Refining a Small Helical Binder for a Bordetella Protein

The target is a carboxypeptidase regulatory-like domain-containing protein from an unclassified Bordetella, and the sequence used here may represent just one of its domains. The binding site consists largely of loops, with parts of helices and strands alongside, and it mixes hydrophobic and acidic side chains.

Target sequence: MKKPSGRMAGTVAAMALAVAGFMTTAYAQTDGLPTIYSRGQISYTSGGVGQDEEQAFEREAPNWPLALQFSGVGGEFIADVHVSIIKRDGTKVLEAVSQGPFMLVKLPPGAYTLHVAYKHQEQQKNVNISGHASAAFRWNVQ

Starting binder, 88 residues: SKVLAKIFKELGISPRTIYAQQIASRLEEASELTGLSLEELFDRAMGKIAKELEAVKNKEEYNRKRIAILEKLIDALEEMIEEAKAAQ

Folding the sequences together gives this model.
């Protein structure tokens, strides 16, 4: 059933979409980033397989508290990385699957452990977030 | 090559991805086995997944399903390679 287009266009031309309990921001607010998923203080977005997405992620990464990159040891951009982010007290604050080589995460400042898995090959890394942190993970994909 | 760049632009994917590298590798192997151009082989592979492509109604749906579609394209190219090897 088609919604009245004038009312939606006039109110939120770059509208937010809700997916699986998250609120989404329309592309116009994040210019080229894919859907941003949010729950409480945690938000994330992932992508970079699309050509326009790659540029958007590279441009926007410094503006997010946490920027993650996933690649092969040969520099290949990969996807389908399973990500869990754990607070110092053991609380899991995010569980998501990357939709490309990039994931940007908004989360409160603090110490976290990042657990990532590609094709069942697991890695972990500790990060401290006080403004912006980044982490890169590489796998043998050959 | 200019042909691969055009193919990646048509798929809307970064050439740096493992998917682009796998597609390029399979197209080049199929071309060596068959003598057909990369463009002709790409068109044939896209034809093999036409049903999946027809189910996609807009760009947003394509973006959500892009990885799955690329994987099916790679599977189609692998099928074509196996068919070409069997014909040797």
């Amino acid at each position: 059933m088609k919604k009245p287009s004038g009312r939606m266009a006039g109110t939120v031309a770059a509208m937010a979409l809700a997916v699986a309990g998250f609120m989404t921001t329309a592309y116009a607010q994040t210019d080229g980033l894919p859907t941003i998923y949010s729950r409480g203080q945690i938000s994330y977005t992932s992508g970079g397989v699309g050509q326009d997405e790659e540029q958007a992620f590279e441009r926007e990464a410094p503006n997010w508290p946490l920027a993650l990159q996933f690649s092969g040891v040969g520099g290949e951009f990969i996807a389908d990385v399973h990500v869990s982010i754990i607070k110092r007290d053991g609380t899991k604050v995010l569980e998501a699957v990357s939709q490309g080589p990039f994931m940007l995460v908004k989360l409160p400042p603090g110490a976290y452990t990042l657990h990532v898995a590609y094709k069942h090959q697991e890695q972990q890394k500790n990060v401290n977030i006080s403004g912006h942190a980044s982490a890169a993970f590489r796998w043998n994909v050959q | 090559s200019k042909v691969l760049a055009k193919i990646f632009k048509e798929l809307g994917i970064s050439p740096r991805t493992i998917y682009a590298q796998q597609i390029a590798s399979r197209l080049e192997e199929a071309s060596e086995l068959t003598g057909l151009s990369l463009e002709e082989l790409f068109d044939r592979a896209m034809g093999k997944i036409a049903k999946e492509l027809e189910a996609v109604k807009n760009k947003e749906e394509y973006n959500r399903k892009r990885i799955a579609i690329l994987e099916k394209l790679i599977d189609a190219l692998e099928e074509m390679i196996e068919e070409a090897k069997a014909a040797q």

All structures and binding effects described here are computational predictions, not experimental measurements.

In the starting model, binder residues 12 to 18 run along the target, forming backbone hydrogen bonds with its Gln51, Val49 and Phe77. The binder's fourth helix adds contacts with target Val49 and Gln99. Every substitution below is made in the binder, and each candidate is built from the best design so far and compared with it.

The first candidate has phenylalanine in place of Ile67 and is strongly disfavored by the calculation. The isoleucine, in the fourth helix, rests against target Val49 and Gln99. With phenylalanine, no reliable binding arrangement emerges, perhaps because a rigid aromatic ring needs more room than this spot offers.

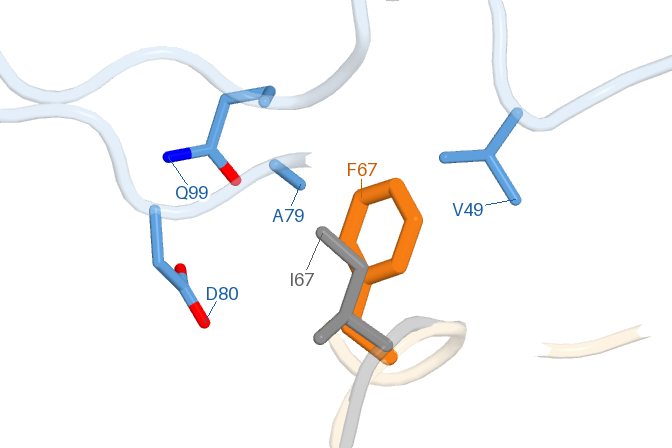
Phenylalanine in place of Ile67, laid onto the earlier pose near target Val49, Ala79, Asp80 and Gln99, with the old side chain gray, the new one orange and target residues blue. These views use one predicted model apiece and draw its polar contacts as dashes; a bond that most other predictions lack is treated as absent in the text.

Lysine in place of Arg16 gives a better predicted binder. The arginine, in the loop before the second helix, forms salt bridges with target Glu54 and Glu58. Lysine keeps only the first, but also lies against Glu54 and preserves the packing and backbone hydrogen bond with target Phe77. The binder shifts: its Ser14 loses a hydrogen bond to target Glu54, its Arg66 reaches target Tyr27, and its own Glu54 meets target Met15. The gain may owe as much to this repositioning as to the lysine's own contacts. Lys16 is carried forward.

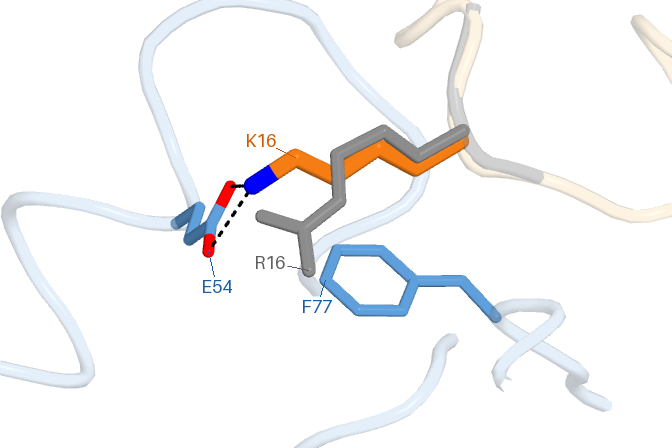
Lysine in place of Arg16 beside target Glu54 and Phe77, with the old binder laid onto the new pose.

The next candidate combines glutamate in place of Asn63 with valine in place of Ile67, and the calculation favors it. Where the asparagine only grazes target Tyr27, the longer glutamate lies against target Pro34 and hydrogen-bonds to both the side chain and backbone of target Thr35. At position 67, the isoleucine now touches target Ala79 and Gln99, whereas valine touches only Ala79. Binder Glu60 also gains contacts with target Thr35 and Tyr37, though Arg66 no longer packs against target Tyr27. The new polar network is a plausible benefit, but this comparison cannot divide the credit. Both substitutions are kept.

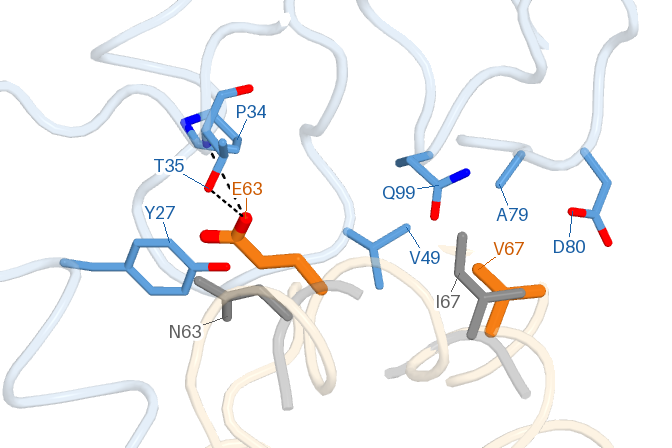
Glutamate in place of Asn63 and valine in place of Ile67, with target residues including Pro34, Thr35, Ala79 and Gln99.

With leucine in place of Ile7 and isoleucine in place of Val56, the design is again a better predicted binder. Position 7, in the first helix, has no lasting contact with the target in either form, and the loop residue at 56 goes from none to a light touch on target Phe22. These contacts do little to explain the gain. The pair becomes part of the best design so far.

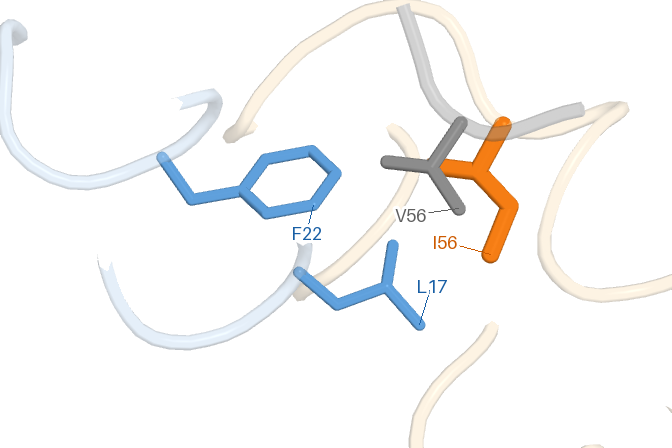
Isoleucine in place of Val56, near target Leu17 and Phe22.

Glutamine in place of Lys6, together with arginine in place of Gln21, leaves predicted binding essentially unchanged. Neither residue at position 6 engages the target. In the second helix, arginine turns a faint contact with target Glu76 into packing and a salt bridge. An exposed ion pair may gain little over its interactions with water, which could explain the lack of benefit. Neither substitution is retained.

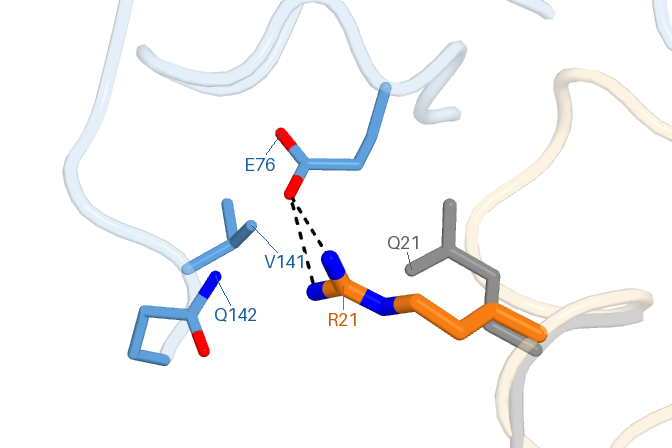
Arginine in place of Gln21, near target Glu76, Val141 and Gln142.

Restoring isoleucine in place of Val67 is disfavored by the calculation. The larger side chain touches target Val49 as well as Ala79, yet the added contact brings no advantage. Because this substitution stands alone, it shows that valine is preferred in the present design. Together with the phenylalanine result, it suggests a tight space suited to a small hydrophobic residue.

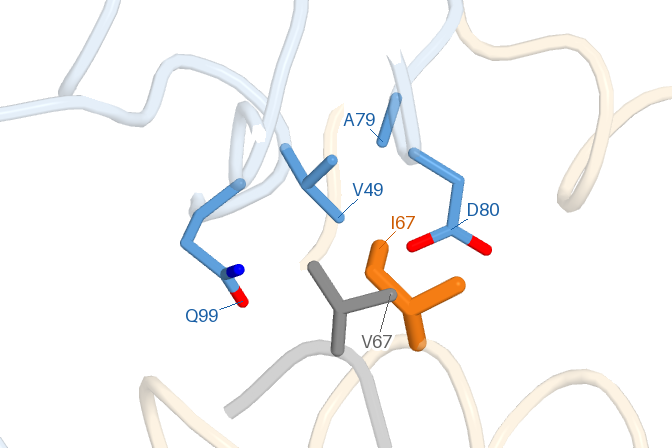
Isoleucine in place of Val67, among target Val49, Ala79, Asp80 and Gln99.

A candidate with tyrosine in place of Glu10 and isoleucine in place of Asn58 is a poorer predicted binder. Tyrosine gives the first helix a new contact with target Ala20, and neighboring Leu11 meets target Met23. Position 58 only brushes target Phe22, before and after. The contacts do not account for the decline, and both substitutions are dropped.

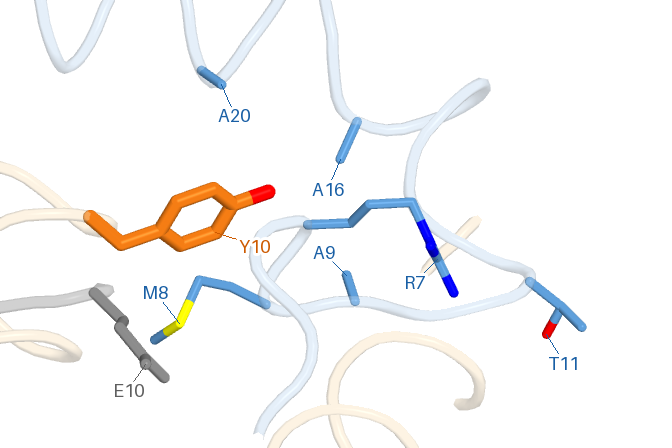
Tyrosine in place of Glu10, with target residues including Ala16 and Ala20.

The calculation also disfavors methionine in place of Gly12. The loop's backbone hydrogen bond with target Gln51 survives, and the new side chain reaches target Val19 and Met23. Elsewhere, however, binder Glu60 loses its hold on target Thr35 and Tyr37, and binder Glu63 comes close to the similarly charged target Glu53. These costs seem to outweigh the added packing, so glycine stays.

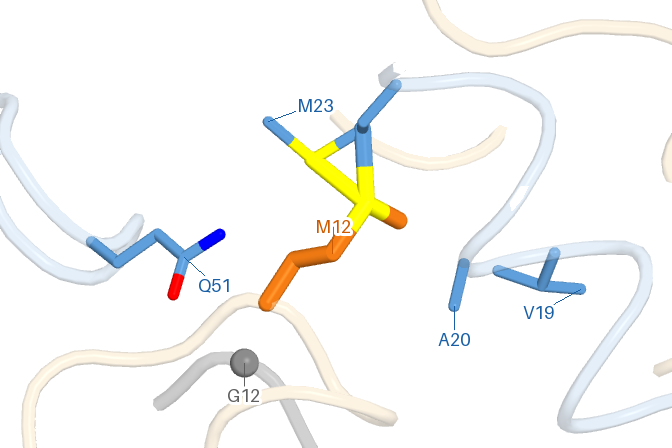
Methionine in place of Gly12, near target Val19, Ala20, Met23 and Gln51.

Leucine in place of Lys16 produces a far poorer predicted binder. The lysine pairs with target Glu54 while lying against Phe77. Leucine could in principle pack on the aromatic ring, but it offers no charge to the glutamate, and the model finds no dependable way to seat the binder.

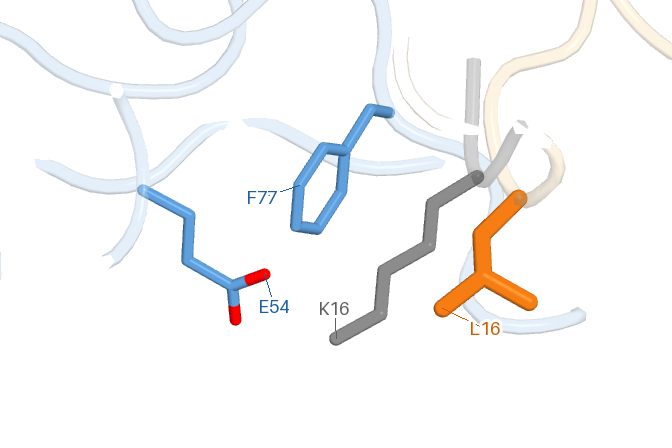
Leucine in place of Lys16, laid onto the earlier pose beside target Glu54 and Phe77.

Valine in place of Ile13, combined with methionine in place of Glu63, is disfavored. The shorter valine barely reaches target Val49, on which isoleucine packs. Methionine gives up the glutamate's contacts with target Pro34 and Thr35 for glancing ones with target Glu53 and Gln99, and binder Glu60 loses packing too. Either substitution could be responsible, and neither is kept.

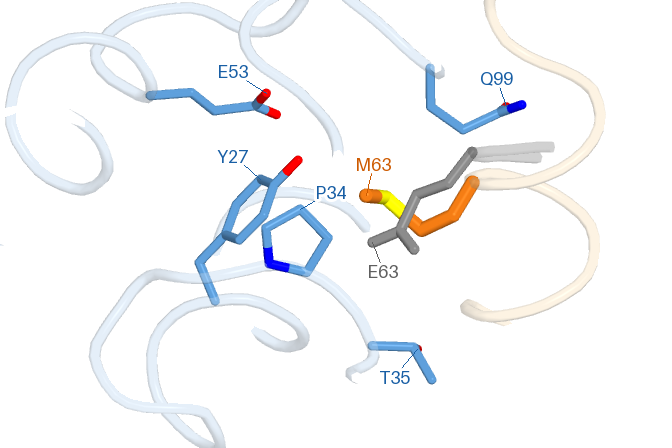
Methionine in place of Glu63, with target Tyr27, Pro34, Thr35, Glu53 and Gln99.

Another candidate carries tyrosine in place of Lys16 and arginine in place of Gln21, and the calculation strongly disfavors it. No trustworthy complex is obtained, so new contacts cannot be assigned. Since Arg21 was tolerated in an earlier pair, the likelier cause is tyrosine, which cannot form the salt bridge with target Glu54.

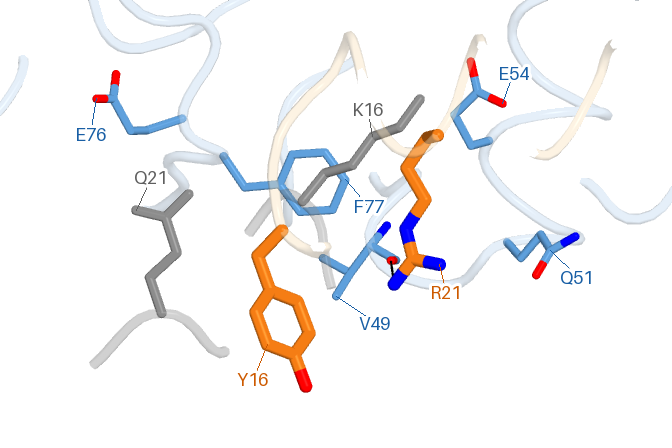
Tyrosine in place of Lys16 and arginine in place of Gln21, with target residues including Glu54, Glu76 and Phe77.

Phenylalanine in place of Glu71 makes a much poorer predicted binder. This fourth-helix glutamate sits near target Asp80, so removing its charge might be expected to relieve repulsion. Instead, the binder has no convincing placement. A bulky hydrophobic ring may be ill suited to this polar spot, although the contacts do not establish the cause.

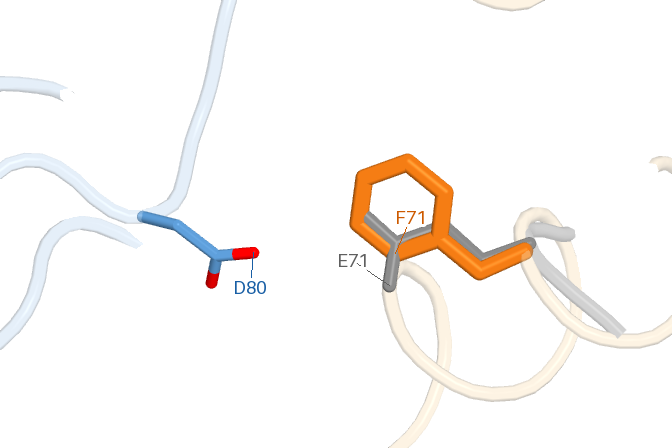
Phenylalanine in place of Glu71, laid onto the earlier pose near target Asp80.

With tryptophan in place of Phe8 and glutamine in place of Glu60, the candidate is disfavored by the calculation. Both aromatic residues at position 8 merely skim target Gln51. The visible loss is at position 60: glutamate packs against target Thr35 and Tyr37 and hydrogen-bonds to the tyrosine, whereas glutamine keeps only a trace of contact with Thr35. A carboxylate may be the better hydrogen-bond acceptor here, but tryptophan could share the blame.

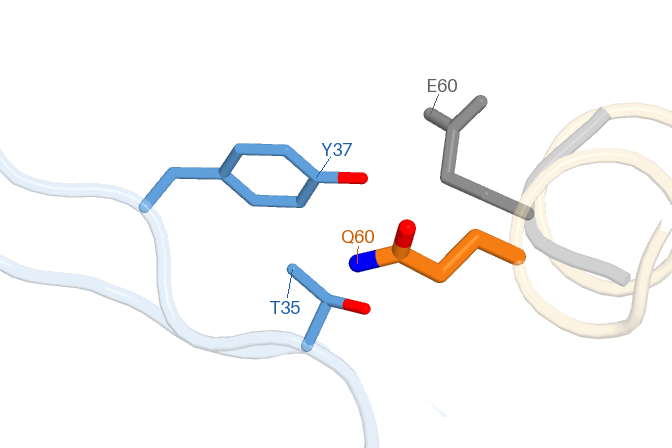
Glutamine in place of Glu60, beside target Thr35 and Tyr37.

Asparagine in place of Lys16 is strongly disfavored. It retains both the packing and the backbone hydrogen bond with target Phe77, but loses contact with target Glu54. This helps to separate the lysine's two roles: holding Phe77 is apparently not enough. All the results at this position fit a need for a long, positively charged side chain.

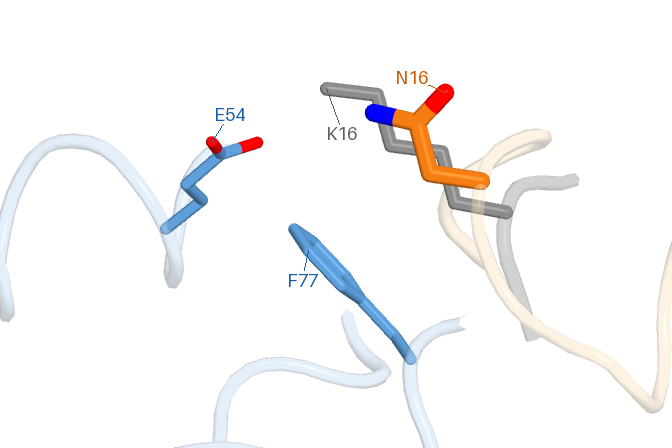
Asparagine in place of Lys16, beside target Glu54 and Phe77.

Arginine in place of Ser14, along with leucine in place of Ile18, yields a far poorer predicted binder. The original residues form backbone hydrogen bonds with target Val49 and Phe77, respectively, and Ile18 also rests on target Val141. The candidate settles into no reliable pose. Added bulk at 14 or altered branching at 18 may disturb this closely fitted segment, but the two effects cannot be separated.

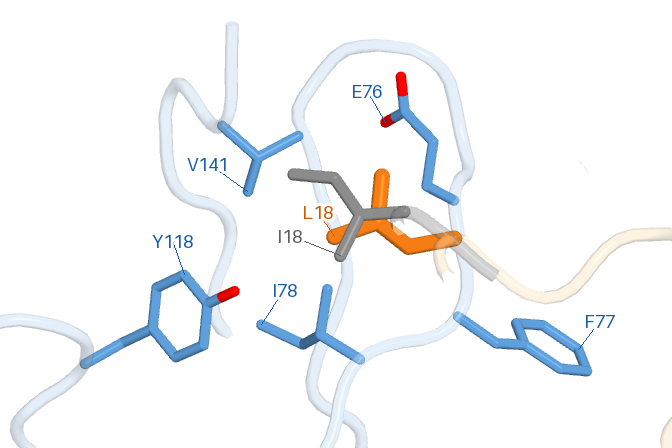
Leucine in place of Ile18, with target residues including Phe77, Ile78 and Val141.

The calculation shows no clear preference when glutamine in place of Ile56 is paired with lysine in place of Tyr62. Both positions lose contact with target Phe22. The binder shifts, bringing its Ile18 against target Ile78 and its Arg66 against target Gly50, which may compensate. The best design so far is unchanged.

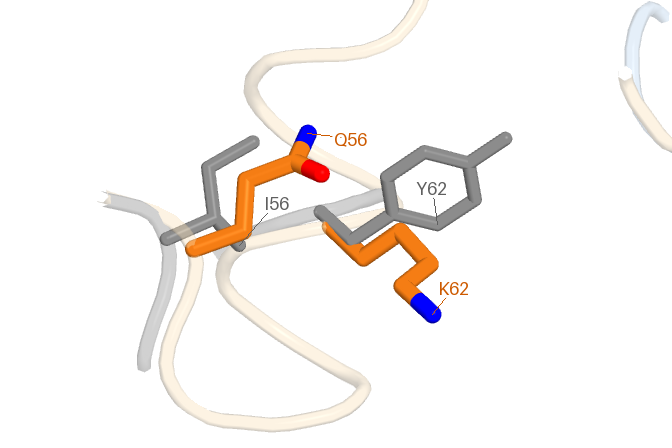
Lysine in place of Tyr62 and glutamine in place of Ile56, with the old binder laid onto the new pose and no target residue close enough to draw.

Glycine in place of Glu40 makes little difference to predicted binding. This third-helix position has no persistent target contact with either residue, consistent with the neutral result. Glutamate is retained.

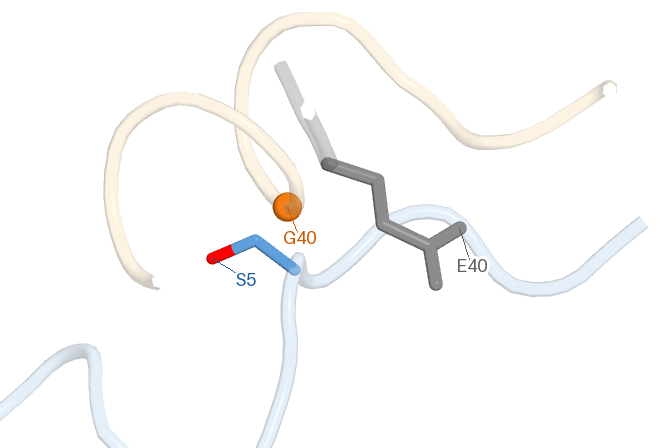
Glycine in place of Glu40, with target Ser5.

The best design overall has Leu7, Lys16, Ile56, Glu63 and Val67. It is a far better predicted binder than the starting design, and its interface is modelled with confidence.

Final sequence: SKVLAKLFKELGISPKTIYAQQIASRLEEASELTGLSLEELFDRAMGKIAKELEAIKNKEEYERKRVAILEKLIDALEEMIEEAKAAQ

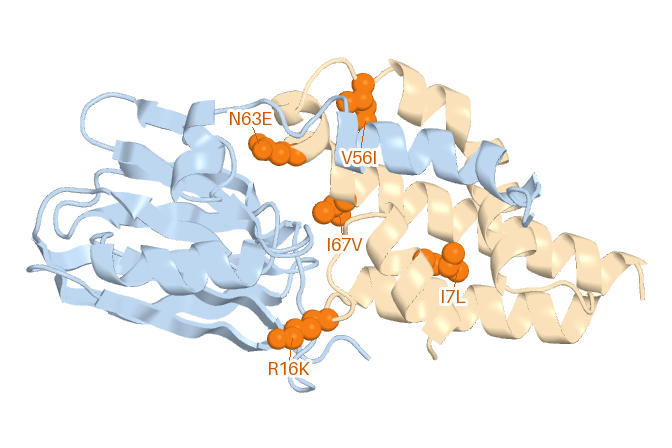
The final complex, with the target pale blue, the binder pale orange and the side chains that differ from the start shown as orange spheres.

For this target, the predictions favor a binder whose residues 12 to 18 make backbone hydrogen bonds with target Gln51, Val49 and Phe77. Within that stretch, they favor glycine over methionine at 12 and, above all, a positive side chain at 16 that reaches target Glu54, with lysine preferred to arginine. Binder Ile13, Thr17, Ile18 and Tyr19 supply packing against target Val49, Phe77, Val141 and Ala79.

On the fourth helix, the predictions favor a small hydrophobic residue at 67 against target Ala79. They also support glutamates at 60 and 63, hydrogen-bonded to target Tyr37 and Thr35, although these were only tested alongside other substitutions. Binder Arg66 adds a salt bridge to target Glu53, while the packing of Tyr62 on target Phe22 appears dispensable. The calculations argue against neutral residues at 16, phenylalanine at 67 or 71, and extra contacts at the margins that come at the expense of the existing polar network.